# Designing a minibinder against imidazole glycerol-phosphate synthase

The target is imidazole glycerol-phosphate synthase from *Candidatus* Nasuia deltocephalinicola.

Target sequence: MNFKRIIACLDFFNGRIIKGIKFNNLIDIGDPLDVAEYYNDNGADELVILDVSASIENKSQTLSFINKICSKITVPLTVGGGVKSLEDFKNLFNSGADKISINSHIINKPEFIKKIKFFYGSQCIIAALDIKRIFIDKNFIFWKIYKKSGKTDTKYNLFDLILKFSDLGVGEFLITSIDRDGTKLGFDKELLEKISNISNLNIIASGGGGGLNSILEVLKIKNINSLLLASIIHNKFYTISHIKAFLLNSGINVKF

Starting 64-residue minibinder: SDEEYVKEVIKKLLRYFKKEGEFEELYDEDAQKSQVSYLKRLMPFDNVDFTKLFKELFEEVKKE

A model of the two together, with the target as the first chain:
């Protein structure tokens, strides 16, 4: 019997945990060690740290914080952001990350997945895809894969990448609905259903940040066994314990 | 008809790519094949020749 997992997302920037708001400056959430320890002690099943820093020198700072965080938590840690080489992967893994999230680099060079799988196995590889819903017609929705540049890459489609990354040996998918991120619209249930129908790998759903009912509906979808949450838990609108109590009362198997 | 619906969707999609500055990527034959494959999965009309329609409408929108 598999437990569904609630994962806290910590966006790391310049030694702080931050939260982005549309049209606004970034909001400082707190010290990375304090925030990680709080979620570790308050019901998170895993943590994800996404490094949004742009500085070359920040790699050493990030590795130091990862190592310190790992000494203070007991839950699995995923780290992502800017992974472009086997050396980048190795440094994160050796600093204590249990899983590594990779976005743009594997879209551009999918063979990198095979290289990691050979040395480290599939279980530590999370393929991260940022997806935008485009309304082409009132009866037709088109999902585009988003790159850091803001332009979509027309050479690859979503379903082909899901199948390709599965074949190359990723362990899980992190699917972020960027058109819903920072909104109250809830998760993109239709997108998640379509992906779950073509892959048996675990899907970590992200983006939307809706209420308890949206969370419940998404966890009922096949292969959606994990949620990545940010704003609604950082703002204390819901605690993870509150979310888990609701899920248990609704028949979802979570580790309390 | 299914073919007329597919034509409408493809034309709107191509114009969207043109408006967003992404149309030039479709000069790559592999990019066109990828988009055709994706459209077939989203609109599984077995009686429609997506490849033919996409190529025809691509040339039409290219001239706009």
């Amino acid at each position: 019997m598999n437990f569904k997992r609630i994962i806290a997302c910590l966006d790391f920037f310049n030694g702080r945990i931050i939260k982005g708001i549309k049209f606004n400056n970034l909001i400082d959430i707190g010290d990375p060690l304090d925030v990680a320890e709080y979620y570790n002690d308050n019901g998170a099943d895993e943590l994800v740290i996404l490094d949004v820093s742009a500085s070359i020198e920040n790699k050493s700072q990030t590795l130091s914080f990862i190592n310190k965080i790992c000494s203070k938590i007991t839950v699995p840690l995923t780290v992502g952001g800017g992974v472009k080489s086997l050396e980048d992967f190795k440094n994160l893994f050796n600093s204590g990350a249990d899983k590594i999230s990779i976005n743009s680099h594997i879209i551009n060079k999918p063979e990198f997945i095979k290289k990691i799988k050979f040395f480290y196995g599939s279980q530590c590889i999370i393929a991260a895809l940022d997806i935008k819903r485009i309304f082409i017609d009132k009866n037709f929705i088109f999902w585009k894969i988003y790159k850091k540049s803001g332009k979509t890459d027309t050479k690859y489609n979503l379903f082909d990448l899901i199948l390709k990354f599965s074949d190359l040996g990723v362990g899980e998918f992190l699917i972020t609905s960027i058109d819903r991120d920072g909104t109250k619209l809830g998760f993109d249930k239709e997108l998640l259903e379509k992906i779950s129908n073509i892959s048996n790998l675990n899907i970590i759903a992200s983006g939307g940040g809706g209420g308890l009912n949206s969370i419940l509906e998404v966890l009922k979808i096949k292969n959606i066994n994990s949620l990545l949450l940010a704003s609604i838990i950082h703002n204390k609108f819901y605690t993870i314990s509150h979310i888990k109590a609701f899920l248990l009362n609704s028949g979802i198997n979570v580790k309390f | 008809s299914d073919e007329e619906y597919v034509k409408e969707v493809i034309k709107k999609l191509l114009r969207y790519f043109k408006k967003e500055g992404e149309f030039e990527e479709l000069y790559d034959e592999d990019a066109q094949k990828s988009q055709v494959s994706y459209l077939k999965r989203l609109m599984p009309f077995d009686n429609v020749d997506f490849t033919k329609l996409f190529k025809e409408l691509f040339e039409e929108v290219k001239k706009e």

Every structure and outcome here is a computed prediction, not a laboratory measurement.

## 1. E25I

Here is the call for E25I: predicted binding is up. Glu25, in the binder's second helix, hydrogen-bonds to the side chain and backbone of target Thr154. Isoleucine gives up those bonds and only grazes Thr152 and Thr154.

Elsewhere, binder Tyr16 picks up target Phe142 and binder Ser34 adds hydrogen bonds to target Asn157 and Asp160, while binder Tyr38 and Leu42 lose some packing. The gain may come from this resettling, or from removing a negative charge near target Asp153. E25I enters the working design.

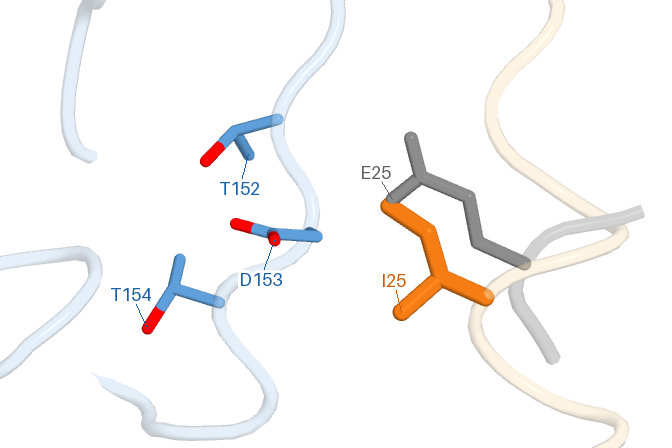
E25I beside target Thr152, Asp153 and Thr154, with the old side chain in gray, the new one in orange and target residues in blue. Each close-up shows one of several predicted models, with close polar atoms joined by dashes; the description keeps to bonds found in a majority of the models.

## 2. L42M

The predicted binding call for L42M is a large gain. Leu42, in the third helix, rests against target Phe140, Phe159 and Lys194. Methionine keeps Phe140 and Lys194 but trades Phe159 for Trp143.

Methionine is unbranched and flexible, and its sulfur sits well against aromatic rings, so it plausibly fits this aromatic patch better than leucine does. L42M is carried forward.

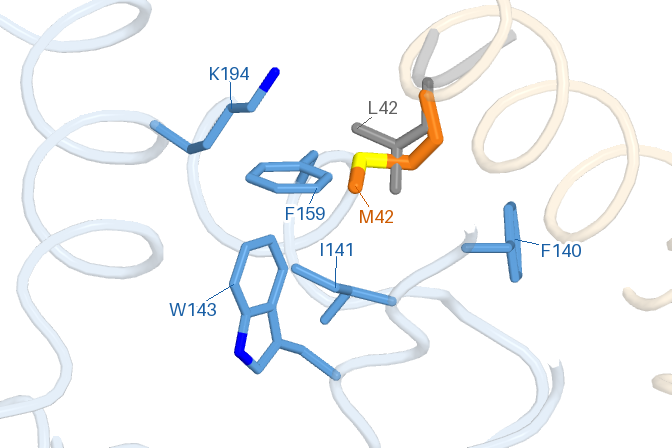
L42M with target Phe140, Ile141, Trp143, Phe159 and Lys194.

## 3. Y16S

Y16S leaves the design an about equally good binder in the prediction. Tyr16, in the first helix, lies against target Ile134, Ile136, Phe142 and Lys144, and hydrogen-bonds to that lysine. Serine just brushes the isoleucines. Binder Leu13 also loses target Ile136, while binder Tyr5 meets target Asp137.

The contacts do not explain why losing so much packing costs so little. The working design keeps Tyr16.

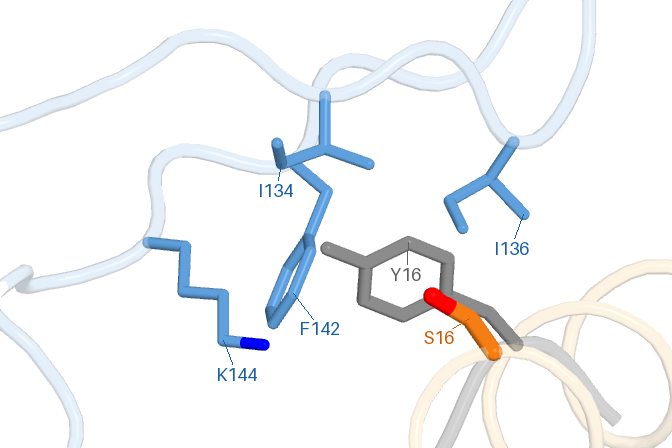
Y16S with target Ile134, Ile136, Phe142 and Lys144.

## 4. M43V

In the M43V variant, predicted recognition of the target is about equal to that of the working design. Met43 sits in the loop after the third helix and touches target Phe140, as does valine. A smaller hydrophobic side chain seems sufficient to cover this part of the ring. Met43 stays.

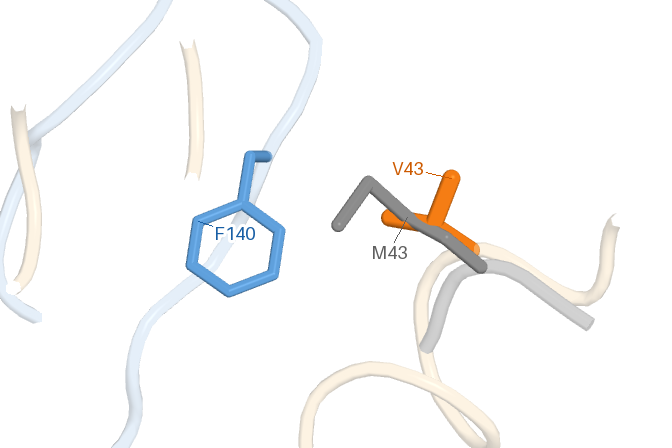
M43V beside target Phe140.

## 5. I25M

For I25M, the call is that predicted binding is flat. In the current working design, Ile25 lies against target Asp153 and Lys155. Methionine retains only the aspartate contact.

Both residues are uncharged, which fits the idea that shedding glutamate matters more here than the exact shape of its replacement. Ile25 is retained.

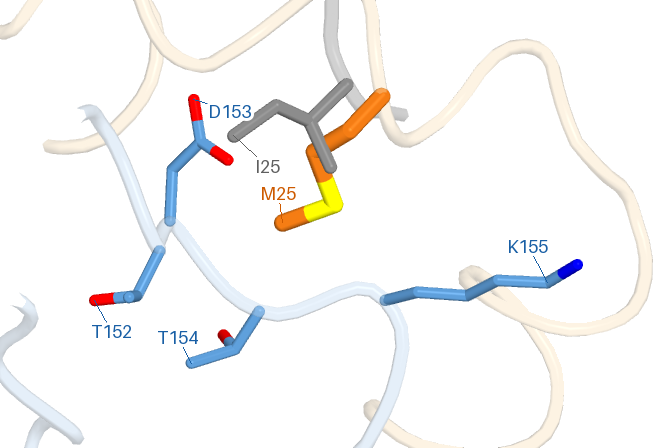
I25M with target Thr152, Asp153, Thr154 and Lys155.

## 6. G21W

The computed binding call for G21W is no real change. Gly21, in the loop between the first two helices, only skims target Lys151, and tryptophan finds no lasting partner. Binder Asp28 replaces Asp30 in packing against target Lys155, and binder Tyr16 loses its packing with target Phe142 and Lys144.

A large ring presumably offers little when it has no surface to lie on. Gly21 remains.

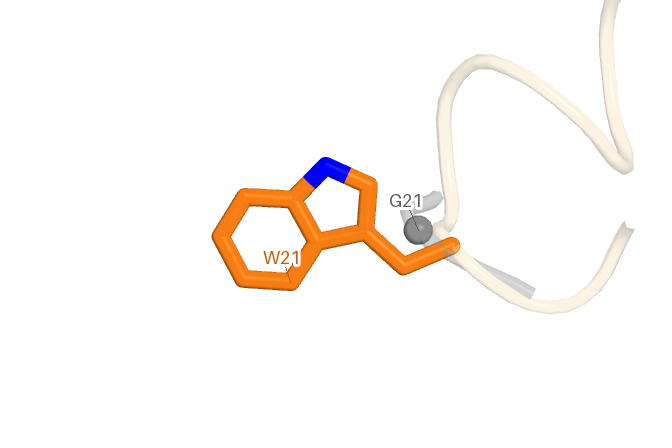
G21W, with no target residue near enough to be drawn.

## 7. Y5R

Y5R makes the design a stronger predicted binder. Tyr5, early in the first helix, has only glancing contact with target Asp137, Asn139 and Phe140. Arginine forms a salt bridge with Asp137.

That aspartate already pairs with binder Lys12, but it also lies close to binder Glu8, a like charge. Another long, positive side chain probably helps both by pairing directly and by offsetting that repulsion. Y5R joins the working design.

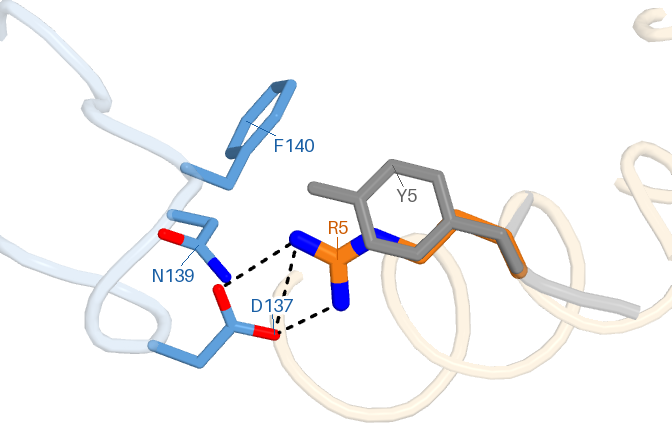
Y5R with target Asp137, Asn139 and Phe140.

## 8. R41F

With R41F, modelled recognition of the target is on a par with the working design. Arg41, in the third helix, leans on target Phe159. Phenylalanine keeps that contact and extends to Lys194 and Ile198, and the backbone of binder Gly21 gains a hydrogen bond to target Lys151.

The extra contacts bring no clear benefit. Since a neutral ring can stand in for arginine, the positive charge appears dispensable. Arg41 stays.

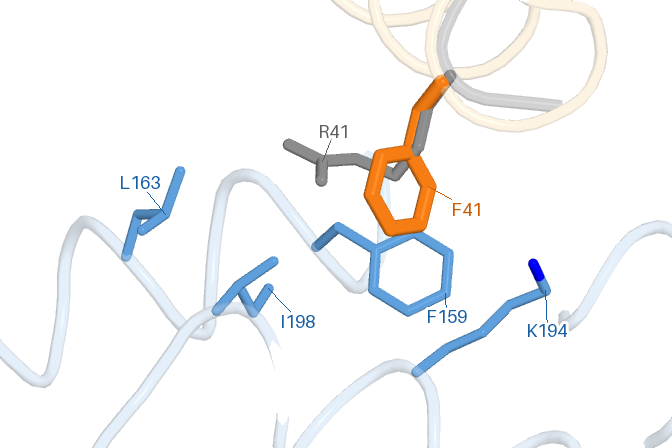
R41F with target Phe159, Leu163, Lys194 and Ile198.

## 9. V9I

Here is the call for V9I: expected binding is essentially flat. Val9, in the first helix, sits against target Phe140. The slightly larger isoleucine also reaches target Asp137, while binder Lys12 stops packing against that aspartate.

Valine may already supply the useful hydrophobic contact, with little to gain from placing more carbon beside a charged group. Val9 is kept.

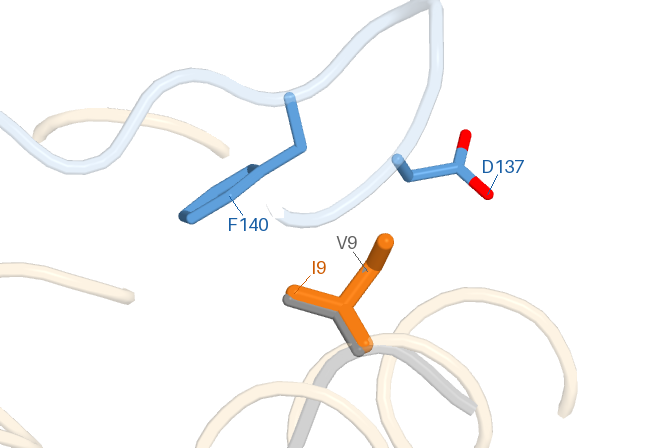
V9I with target Asp137 and Phe140.

## 10. D30E

The binding call for D30E is no predicted change. Asp30, in the third helix, lies against target Lys155 and forms a salt bridge with it. Glutamate has the same charge on a longer side chain, yet holds no stable contact with the target.

This bridge seems to contribute little, perhaps because water competes well for charges at the edge of an interface. The working design retains Asp30.

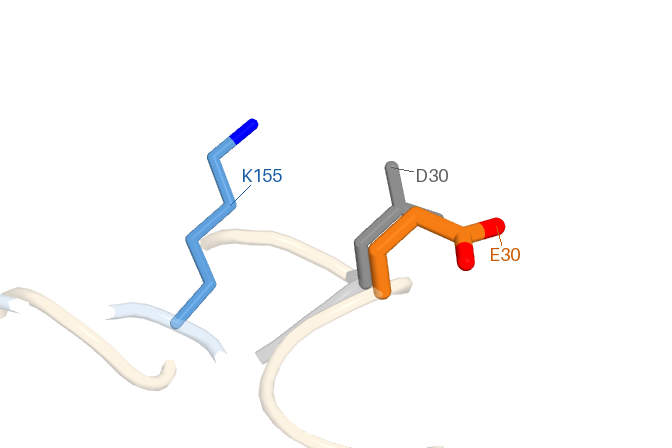
D30E near target Lys155.

## 11. D2N

D2N leaves a binder of about the same predicted strength. Position 2 is at the start of the first helix, where neither aspartate nor asparagine makes persistent contact with the target. The charge is probably too remote to matter. Asp2 remains.

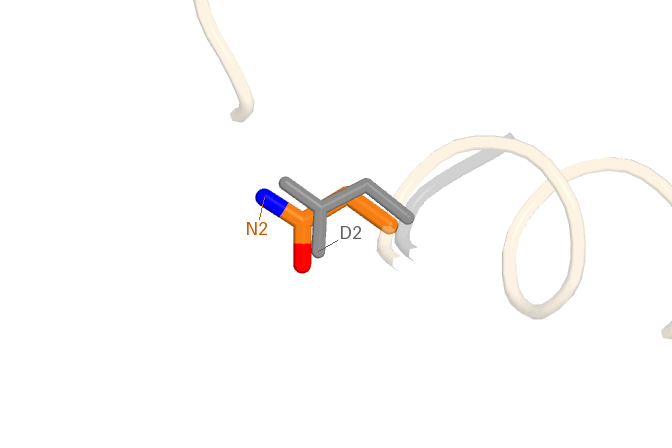
D2N, with no target residue within drawing range.

## 12. S34H

In the S34H variant, predicted recognition of the target is poorer than in the working design. Ser34, in the third helix, nestles against target Tyr156. Its hydroxyl hydrogen-bonds to Asp160 and to both the backbone and side chain of Asn157, and its own backbone also bonds to Asn157.

Histidine keeps the Tyr156 contact, the bond from its own backbone and a bond to Asp160, but loses the other links to Asn157. Added packing on Asp160, and between binder Ile25 and target Thr154, does not compensate. The ring is likely too large to reproduce the hydroxyl's close geometry. Ser34 stays.

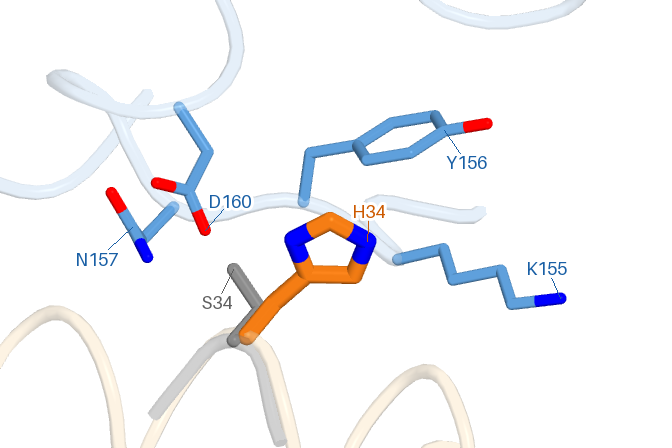
S34H with target Lys155, Tyr156, Asn157 and Asp160.

## 13. F17L

The call for F17L is that modelled binding holds about level. Phe17, in the first helix, rests on target Phe142, which leucine hardly reaches. Binder Leu13, Tyr16 and Tyr38 also cover that ring in the working design, which may be why one weakened contact is tolerated. Phe17 is retained.

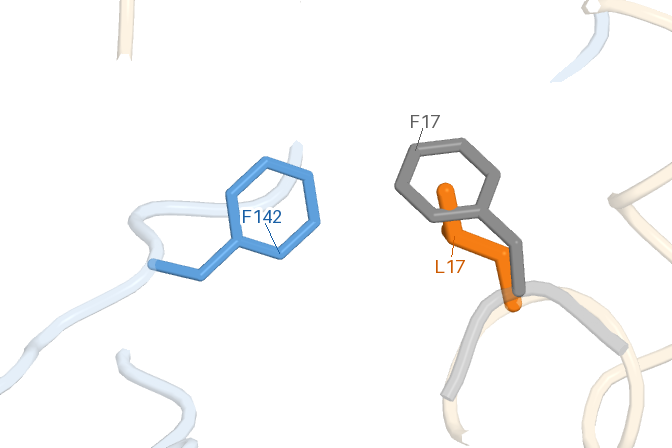
F17L beside target Phe142.

## 14. S37T

For S37T, the predicted binding call is no appreciable change. Ser37, in the third helix, hydrogen-bonds to target Asp160. Threonine also carries a hydroxyl, but it loses that bond and only brushes Asn157 and Asp160.

Although it is just one helical turn from binder Ser34, this serine appears to play a secondary role. Ser37 is kept.

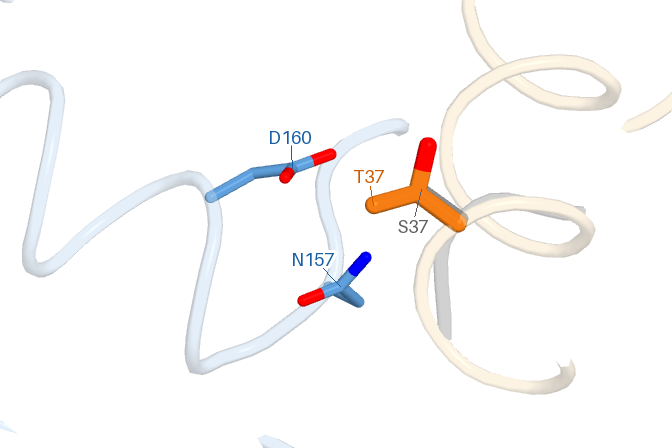
S37T with target Asn157 and Asp160.

## 15. R41I

R41I leaves the design a far weaker predicted binder. Arg41 lies against target Phe159, but with isoleucine the complex has no reliably predicted arrangement, so there are no new contacts to interpret.

Lost charge alone is an unlikely cause, because phenylalanine is tolerated here. Arginine and phenylalanine both end in flat groups, whereas isoleucine is shorter and branches next to the backbone. It might fit poorly against Phe159 or disturb the helix, though neither is established. Arg41 remains.

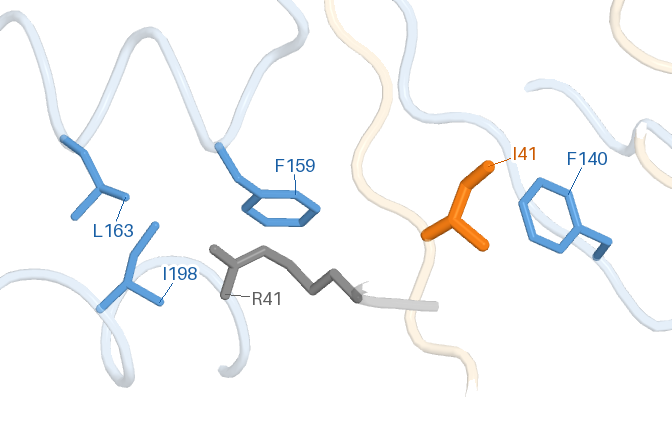
R41I laid onto the working design's pose, with target Phe140, Phe159, Leu163 and Ile198.

## 16. S34R

With S34R, computed recognition of the target falls below that of the working design. Arginine lies along target Lys155 and Tyr156 and preserves the bond from its own backbone to Asn157. The serine hydroxyl's bonds to Asn157 and Asp160 disappear, and no salt bridge replaces them. Binder Met42 gains target Phe159, while binder Lys12 and Tyr16 lose packing on target Ile136 and Phe142, respectively.

Together with the histidine result, this suggests that the site suits a small polar residue able to bond at short range. Ser34 stays.

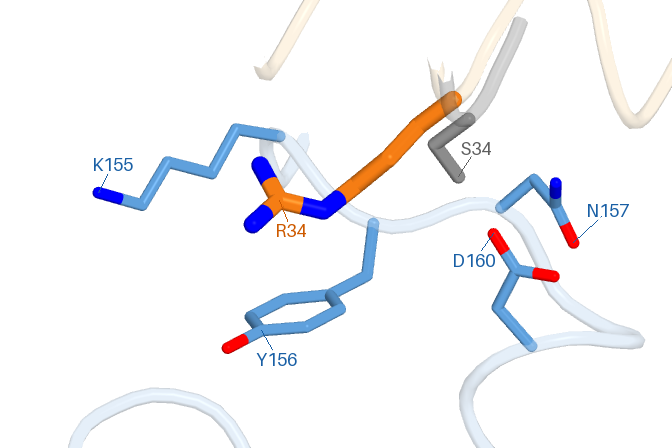
S34R with target Lys155, Tyr156, Asn157 and Asp160.

## The final design and what the target favors

The best design is Y5R+E25I+L42M. It is predicted to bind far better than the starting minibinder, and its interface is modelled with confidence.

Final sequence: SDEERVKEVIKKLLRYFKKEGEFEILYDEDAQKSQVSYLKRMMPFDNVDFTKLFKELFEEVKKE

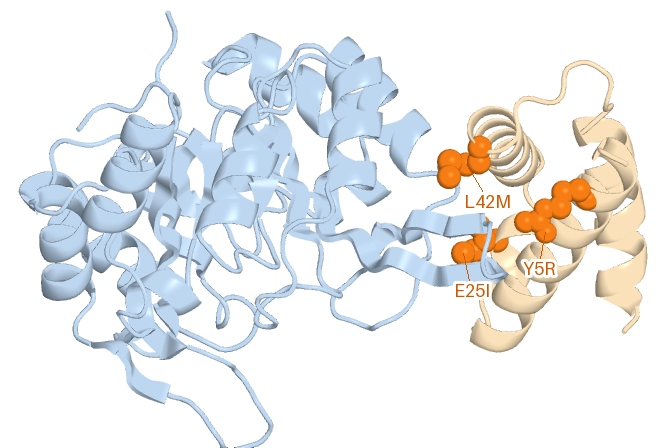
The whole final complex, with the target in pale blue, the binder in pale orange and the side chains that differ from the start as orange spheres.

The predictions favor hydrophobic cover for the target's Phe140, Phe142, Trp143 and Phe159, much of it from the binder's third helix. Methionine at binder position 42 gives the largest gain. Binder Tyr38 lies against all three phenylalanines and hydrogen-bonds to the backbone of target Ile141 and Trp143, so it looks central, although no variant tests it. At binder position 41, arginine and phenylalanine both serve, and isoleucine is the residue to avoid.

Around that patch, the predictions favor specific polar choices. Binder position 34 does best with serine, bonded to target Asn157 and Asp160, and worse with bulky histidine or arginine. Position 5 benefits from arginine facing target Asp137. Position 25, near target Asp153, prefers an uncharged side chain such as isoleucine or methionine to the original glutamate.

Binder positions 2, 9, 16, 17, 21, 30, 37 and 43 each tolerate the one substitution tried, even where it removes contacts. Simply adding bulk or contacts earns little in these predictions. They favor a good fit on the aromatic patch, a small hydroxyl beside target Asn157 and a positive charge facing target Asp137.